Binding a Pantoea ananas recombinase with a helical minibinder

The target is a recombinase family protein from Pantoea ananas. Its site is a largely hydrophobic surface of helices and adjoining loops, bordered by charged side chains.

Target sequence: MIKFYHMITIQILILSLPGKKKVKMPAIFAYYRVSRFEESLESQCHKIYTAGFVIEPCHVFIDQQPGDRSMGNRPVFQSLLFELCRGDILVTSNISYLGNSAEDILSTLRALEKKGIVIYCLNISRNEIAEPHNEIMFKSIEAVAQLEKNKVLERMYRKLSTN

The 91-residue starting binder: SLLSAEEMREKLREIARMLEAGDREGAARFVDENFGPAFEEQLRRLAEIPEARELALEILEGLRKMSPEERRRFLRQLMMIIAMIRAAAEQ

Folding the sequences together gives this model.
């Protein structure tokens, strides 16, 4: 709520200063995932608005019944990713909506981070993910995921220890 | 010292259970109690593997620049994110 409004206020003030370059306002996007056994759209909307986000209708992206498709095979999410620009904000009520598997969620978070997107996952925190340590946060997530998913790293570690 | 993969999975499931119940504060306390120095030690071991060395060293360097309070908040978020990602994968 409050952090978001302060950011918009600061941008307006910068645009008002004489001799300053024009600064683009960050757009705020919301991504919703609706399926039979998951959180309702109404509940997701409530959480996002209660957190203080005001989302223009053109920035609302709703995926209905995405099934087991990866994010790369979700046309609604791909349209959202195409529209997102550096500095924009993406809000979702649950981090698990950003993929169909751990690898898919990590890949999606990585793509968003690489584009410079500010990410809010409201089930994790009221604040943006990883600020001010975004780079190290996403690298750490990758490292832990690799240790658990990819037994190749574990095998390499054991090989070095036994030599 | 190091958490086994099975110990790690068990602790991550507990965090996910607390978050699904809306107990973010309980999850944060659980992270503080279970993951402090062990994470850095695992990174030091990971740095001994040539394929992972650069990544592990970058993370360790980032942690060294943080205050103890910043490291605690960072680790809380990290473990919560990983726990929820893994819970989604187990569905």
């Amino acid at each position: 709520m409050i952090k978001f409004y302060h950011m918009i206020t600061i941008q307006i003030l910068i645009l008002s200063l004489p001799g300053k370059k024009k600064v683009k306002m960050p757009a705020i996007f919301a991504y919703y995932r609706v399926s039979r056994f998951e959180e309702s759209l109404e509940s997701q909307c409530h959480k996002i608005y209660t957190a203080g986000f005001v989302i223009e209708p053109c920035h609302v992206f709703i995926d209905q019944q995405p099934g087991d498709r990866s994010m790369g095979n979700r046309p609604v999410f791909q349209s959202l990713l195409f529209e997102l620009c550096r500095g924009d904000i993406l809000v979702t009520s649950n981090i698990s909506y950003l993929g169909n598997s751990a690898e898919d969620i990590l890949s999606t978070l990585r793509a968003l981070e690489k584009k410079g997107i500010v990410i809010y996952c409201l089930n994790i925190s009221r604040n943006e993910i990883a600020e001010p340590h975004n780079e190290i946060m996403f690298k750490s997530i990758e490292a832990v995921a690799q240790l658990e998913k990819n037994k190749v790293l574990e095998r390499m570690y054991r090989k070095l220890s036994t030599n | 010292s190091l958490l086994s993969a099975e110990e790690m999975r068990e602790k991550l499931r507990e965090i996910a259970r607390m978050l699904e119940a809306g107990d973010r504060e309980g999850a944060a306390r659980f992270v503080d109690e279970n993951f402090g120095p062990a994470f850095e030690e695992q990174l030091r071991r990971l740095a001994e593997i040539p394929e992972a060395r650069e990544l592990a060293l970058e993370i360790l360097e980032g942690l060294r620049k943080m205050s103890p309070e910043e490291r605690r908040r960072f680790l809380r978020q990290l473990m919560m994110i990983i726990a929820m990602i893994r819970a989604a994968a187990e569905q």

All structures and effects described here are computational predictions, and real binding may differ. At the start, the binder's fourth helix lay across the target's Ile95, Met137, Ile141 and Val144. Each round made two substitutions in the best design so far.

The first round put tyrosine in place of Arg45, which had no steady contact, and glutamate in place of Ile85, which rested on the target's Ala102. Relative to the start, the pair was predicted to be very detrimental to binding. No reliable bound arrangement emerged. Burying a carboxylate in hydrophobic surroundings was the likeliest cause.

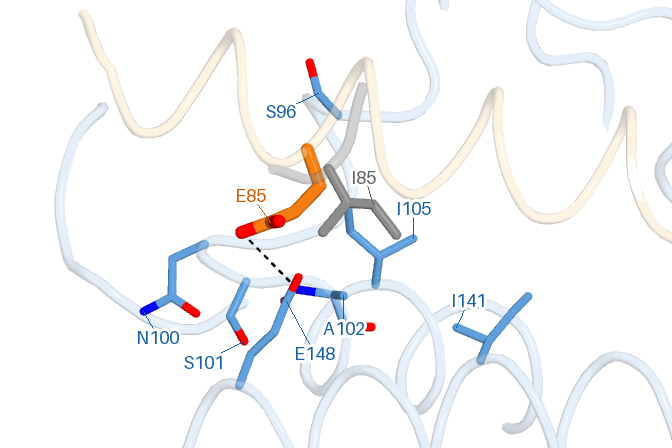
Glutamate (orange) in place of Ile85 (gray), with target residues including Ala102, Ile105 and Ile141 in blue. Each close-up shows one of several predicted models, with close polar atoms joined by dashes; the discussion ignores those that don't recur across predictions.

Round two put serine in place of both Arg9, which had no regular partner, and Glu58, which formed a salt bridge with the target's Lys139. Carrying these, the design was expected to bind far more weakly. Neither serine engaged the target, and binder Gln77 lost its hydrogen bond to the target backbone. The missing charge pair probably mattered most.

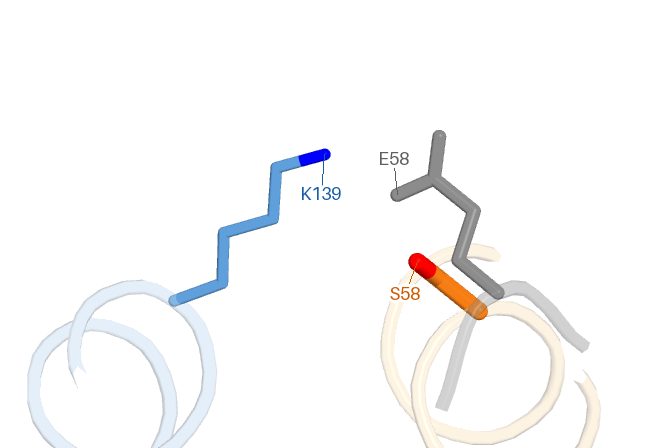
Serine in place of Glu58 near target Lys139, with the old binder overlaid on the new pose.

Next came tyrosine in place of Leu19, which grazed the target's Asn123 and Ile124, and valine in place of Glu70, which grazed its His133. This was a predicted setback. Neither newcomer held a contact, binder Arg24 lost its hydrogen bond to target Leu122, and binder Met66 left His133. The cost seemed to come through disturbed neighbours.

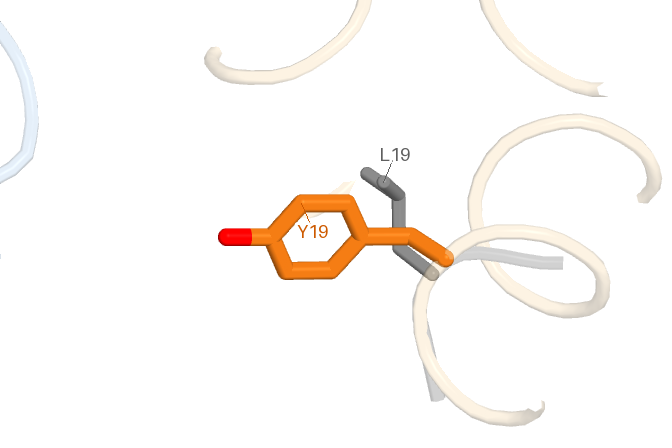
Tyrosine in place of Leu19, with the old binder overlaid on the new pose.

Round four tried glutamate in place of Leu55, which lay against the target's Lys139 and Ala143, and lysine in place of Arg64, off the interface. Here, modelled binding got worse. Glu55 only brushed target Ala143 and Gln146, suggesting that leucine's packing was worth more than an acid near Lys139. The starting design still stood.

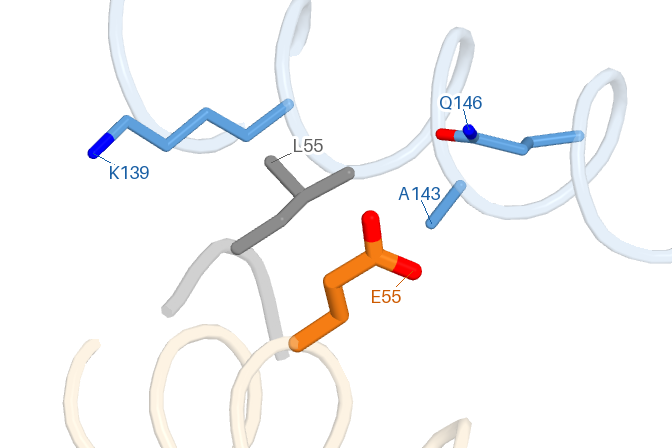
Glutamate in place of Leu55, with target Lys139, Ala143 and Gln146.

Round five put proline in place of Ala5 and lysine in place of Ala88. The alanines had just reached the target's Glu154 and Ile105, respectively. The pair was predicted to benefit binding and was carried forward. Pro5 settled against target Glu154 and Tyr157, while Lys88 met target Asn100 and formed a salt bridge with target Asp68. Both seemed to extend the interface, so either could have helped.

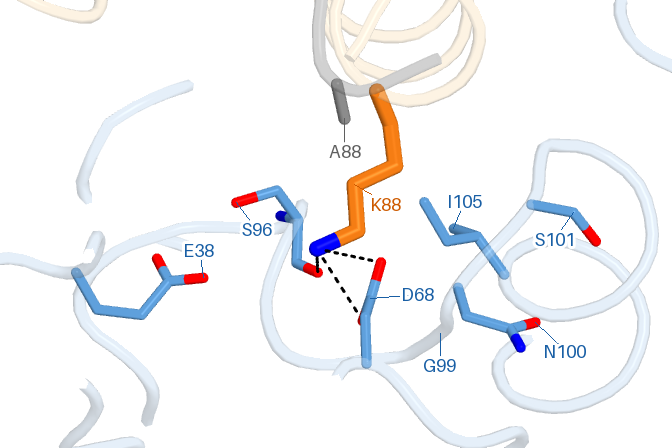
Lysine in place of Ala88, with target Asp68, Asn100 and Ile105.

Round six brought tyrosine in place of Leu3, which skimmed the target's Tyr157, and asparagine in place of Ile59, which sat on its Ser140. With these, the binder was predicted to be weaker than the best design so far. Tyr3 still only skimmed Tyr157. Asn59 made a hydrogen bond to Ser140, which may not have repaid the cost of stripping water from an amide.

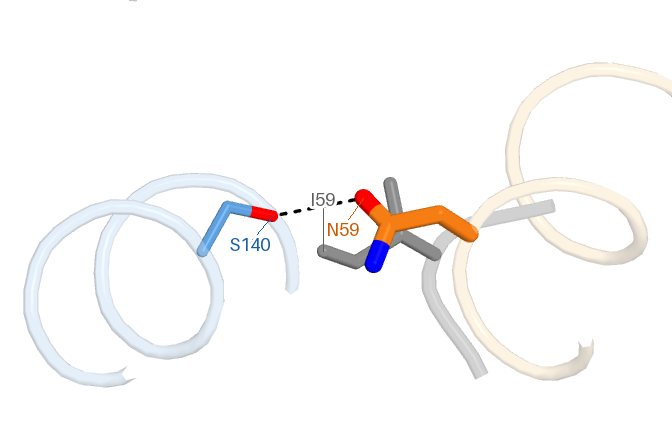
Asparagine in place of Ile59, with target Ser140.

Round seven put valine in place of both Leu2, which touched the target's Met156, and Ile59, on its Ser140. This was a computed improvement, and both valines stayed. Val59 covered target Lys139 as well as Ser140. Val2 moved onto target Tyr157, to which the backbone of binder Leu3 now hydrogen-bonded, and the binder's Met8 and Arg9 also engaged. A better-seated N-terminus may have outweighed some contacts lost elsewhere.

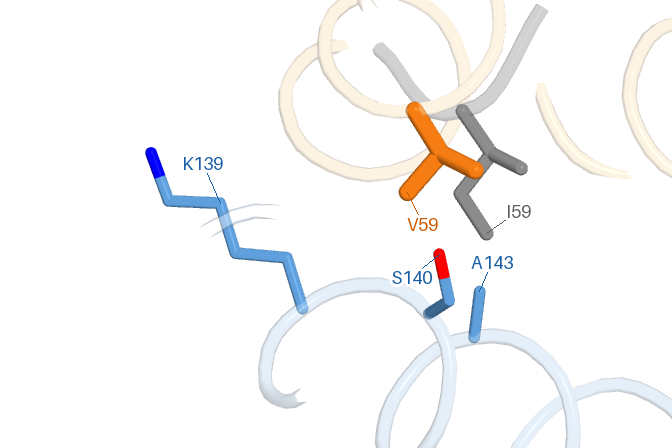
Valine in place of Ile59, with target Lys139, Ser140 and Ala143.

Round eight tried tyrosine in place of Leu46, which nestled among the target's Ala143, Gln146 and Leu147, and aspartate in place of Ile49, which met its Val152 and Leu153. With this pair, predicted binding got much worse. Tyr46 kept Ala143 and Leu147, but Asp49 found no partner, and the binder shifted, losing N-terminal contacts. Extra bulk, or charge facing hydrocarbon, could explain it.

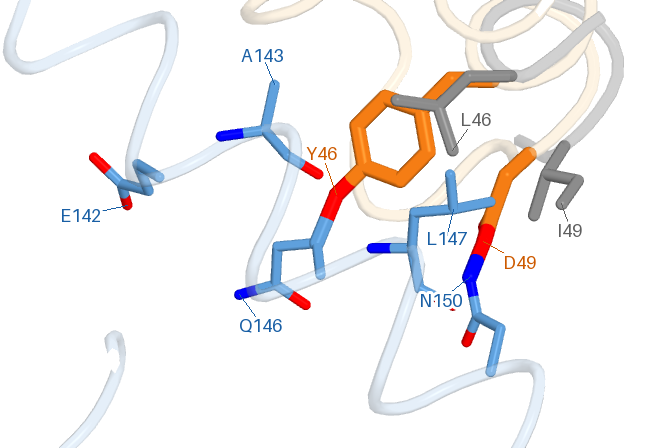
Tyrosine in place of Leu46 and aspartate in place of Ile49, with target Ala143, Gln146 and Leu147 and the old binder overlaid on the new pose.

Round nine combined methionine in place of Leu12, at the fringe of the target's Glu148, with glutamate in place of Leu55, then against its Lys139, Glu142 and Ala143. Relative to the best design so far, this was expected to be highly detrimental. Met12 held no contact, Glu55 kept only Ala143, and several N-terminal contacts went. As in round four, glutamate seemed a poor stand-in for leucine.

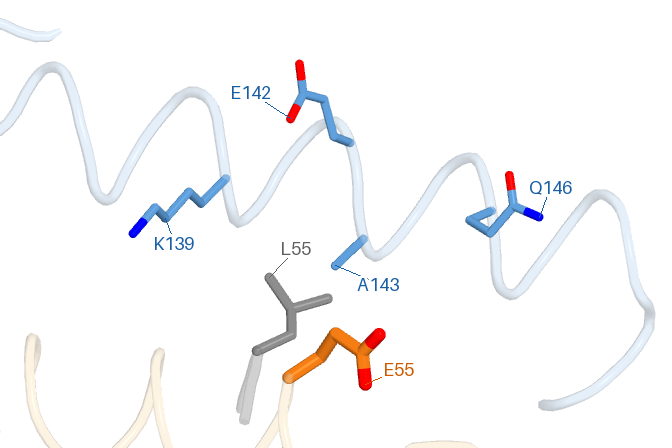
Glutamate in place of Leu55, with target Lys139, Glu142 and Ala143.

Round ten put serine in place of Arg9, by then bonded to the target's Glu148 backbone and paired with its Glu154, and glutamine in place of Arg86, the salt-bridge partner of Glu148. Carrying both, the binder was modelled as far weaker. Neither new residue kept hold of the target. This acidic patch apparently favored long, positive side chains.

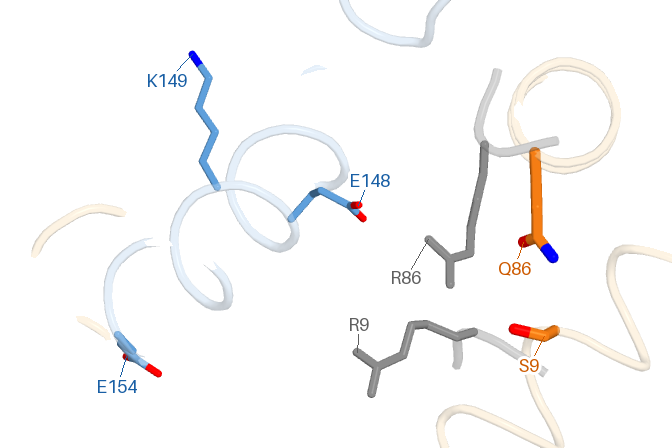
Serine in place of Arg9 and glutamine in place of Arg86, with target Glu148, Lys149 and Glu154.

Round eleven introduced arginine in place of Pro5, which touched the target's Glu148, Glu154 and Tyr157, and valine in place of Phe74, which spanned its His133, Ile136, Met137 and Ser140. The prediction was a large setback. Arg5 paired with Glu154 but approached the like charge of target Arg158, and the preceding binder residues released Tyr157. Val74 reached only His133. A salt bridge presumably could not offset so much lost packing.

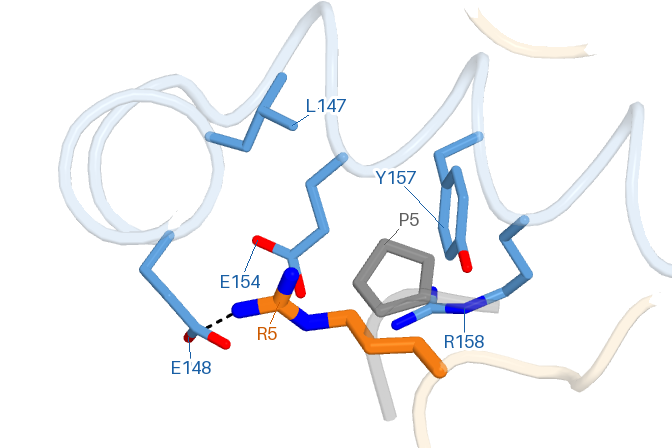
Arginine in place of Pro5, with target Glu154, Tyr157 and Arg158.

Round twelve put glutamine in place of Leu55, still on the target's Lys139, Glu142 and Ala143, and methionine in place of Gln77, beside its Ser125. For this pair, computed binding stayed about where it was, and neither was kept. The binder docked differently, with Gln55 on target Gln146, Lys149 and Val152, and Met77 on target Ile124, Met137 and Ser140. New hydrophobic packing may have balanced the loss of leucine.

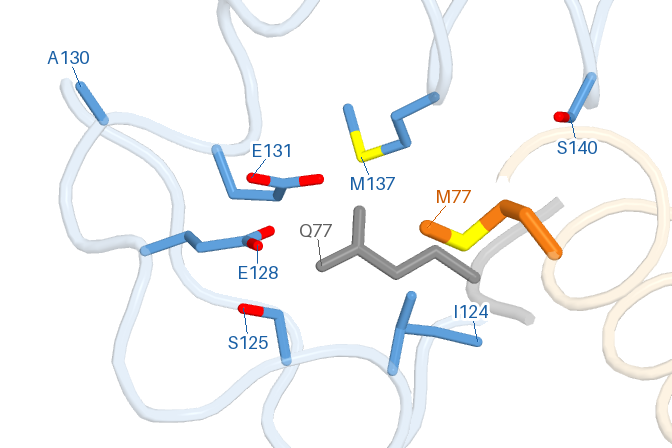
Methionine in place of Gln77, with target Ile124, Ser125, Met137 and Ser140.

Round thirteen tried glutamate in place of Leu46, on the target's Ala143, Gln146 and Leu147, and alanine in place of Ile81, on its Ile95 and Ile129. Together they were predicted to be severely detrimental to binding. The binder could not be placed with confidence, plausibly because one hydrophobic contact had been charged and another hollowed out.

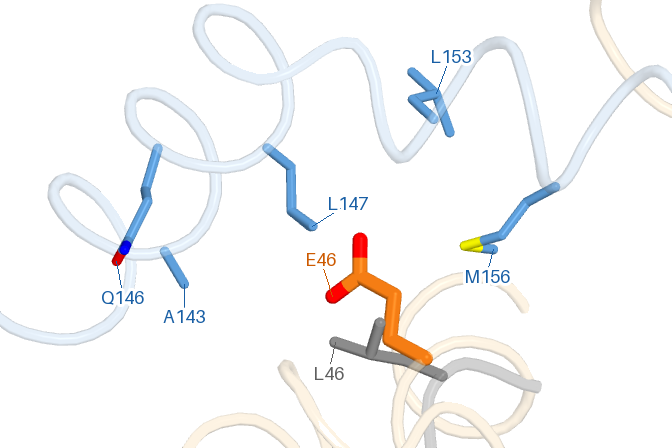
Glutamate in place of Leu46, with target Ala143, Gln146 and Leu147.

Round fourteen put isoleucine in place of Leu19, still grazing the target's Asn123 and Ile124, and leucine in place of Ile85, against its Ala102, Ile105 and Leu106. Carrying these, the binder was predicted to be stronger, and it became the best design so far. Ile19 made steady contact with Asn123, binder Arg24 added target Ser125, and Leu85 retained Ala102 and Ile105. Altered branching probably refined the fit at one or both positions.

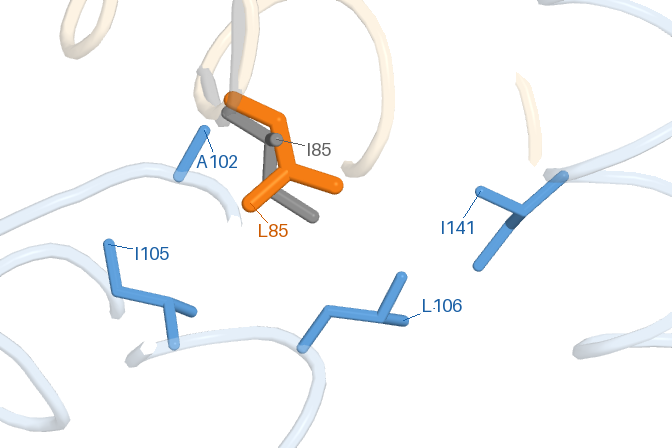
Leucine in place of Ile85, with target Ala102, Ile105 and Leu106.

Round fifteen brought tyrosine in place of Met66, which leaned on the target's His133, and valine in place of Ile81, on its Ile95 and Ile124. This was a major computed setback. Tyr66 merely brushed target Ile136, whereas Val81 kept its partners and added target Ile141. The local contacts explained little, but binder Phe39 and Leu46 lost packing, hinting at a wider disturbance.

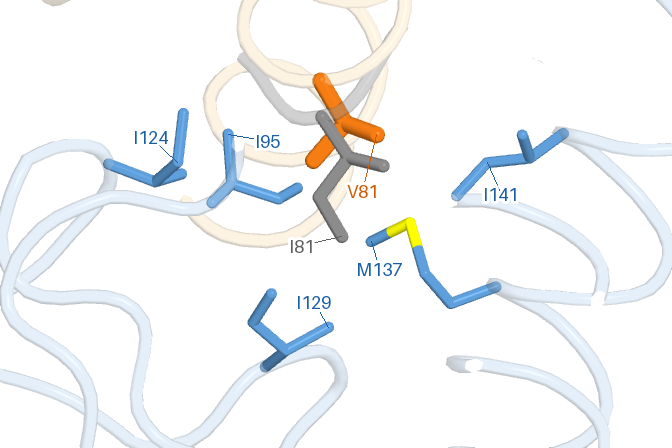
Valine in place of Ile81, with target Ile95, Ile124 and Ile141.

Round sixteen put leucine back in place of Ile19, on the target's Asn123, and threonine in place of Val59, on its Lys139 and Ser140. Here, predicted binding got far worse. Both new residues made only glancing contact, and the binder shifted, again loosening its Phe39 and Leu46. Threonine is nearly valine's shape, so its hydroxyl was a suspect, although the reversion could have contributed.

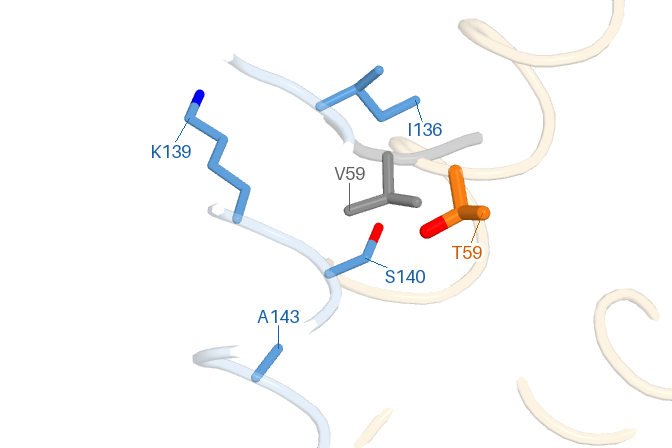
Threonine in place of Val59, with target Lys139, Ser140 and Ala143.

Round seventeen altered the same contacts, with glutamine in place of Ile19 and serine in place of Val59. Relative to the best design so far, these were expected to be strongly detrimental. No dependable docking remained, consistent with both positions preferring nonpolar side chains.

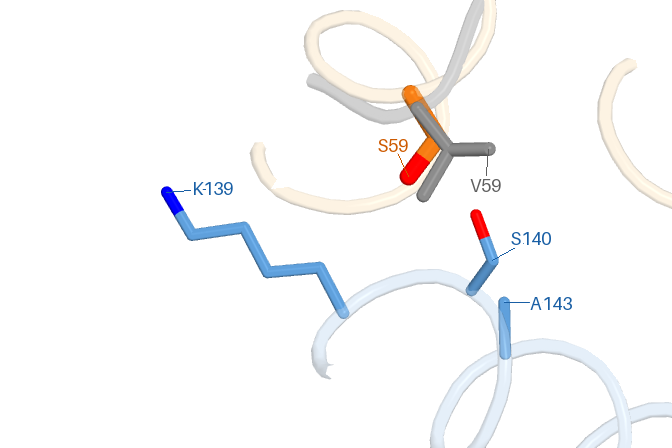
Serine in place of Val59 near target Lys139, Ser140 and Ala143, with the variant overlaid on the earlier pose.

Round eighteen put tyrosine in place of Arg24, which hydrogen-bonded to the target's Leu122 backbone and ran along its Asn123 to Arg126, and phenylalanine in place of Arg86, paired with its Glu148. With both rings, the binder was predicted to be much weaker. Tyr24 touched only Asn123, and Phe86 had no lasting contact. The aromatics apparently could not replace arginine's reach and polar bonds.

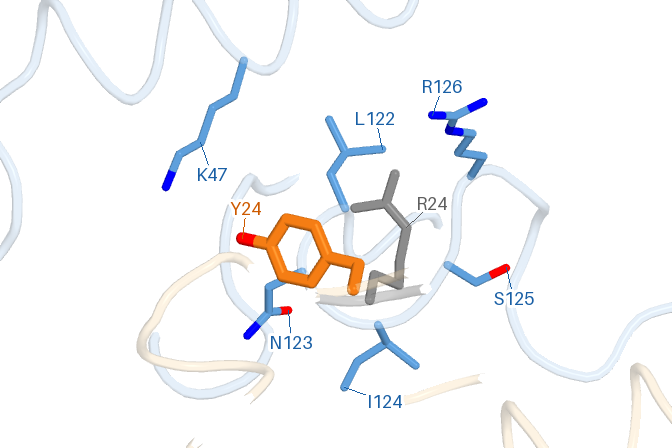
Tyrosine in place of Arg24, with the target loop from Leu122 to Arg126.

The best design overall came from round fourteen. It carried Val2, Pro5, Ile19, Val59, Leu85 and Lys88, and was predicted to bind far better than the start, with a confidently modelled interface.

Its sequence: SVLSPEEMREKLREIARMIEAGDREGAARFVDENFGPAFEEQLRRLAEIPEARELALEVLEGLRKMSPEERRRFLRQLMMIIAMLRAKAEQ

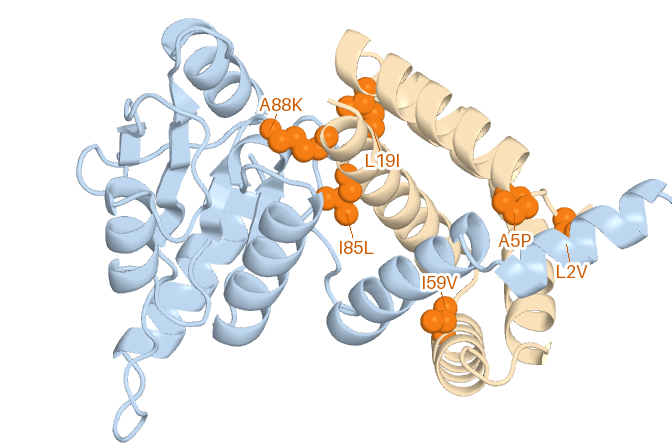
The final complex, with the target pale blue, the binder pale orange and side chains that differ from the start as orange spheres.

Because substitutions came in pairs, preferences at single positions remain inferences. The predictions favor a hydrophobic fourth helix, with a large ring at binder position 74 against target His133 to Ser140, and aliphatic residues at 78, 81, 82 and 85 over target Ile95, Ala102, Ile141 and Val144. Alongside it, they favor binder Leu46, Ile49, Leu55 and Val59 along target Lys139 to Leu153. At the edges, binder Ile19 suits target Asn123, and binder Val2 and Pro5 suit target Tyr157.

The favored polar anchors are binder Arg24 on the target's Leu122 backbone, Glu58 opposite its Lys139 and Arg86 opposite its Glu148, with Lys88 lying along its Asn100 loop. The predictions argue against removing those anchors, shrinking the binder's Phe74 or Ile81, or putting acids at its positions 46, 49, 55 or 85. They also disfavor a polar residue at binder position 59, even one that gains a hydrogen bond.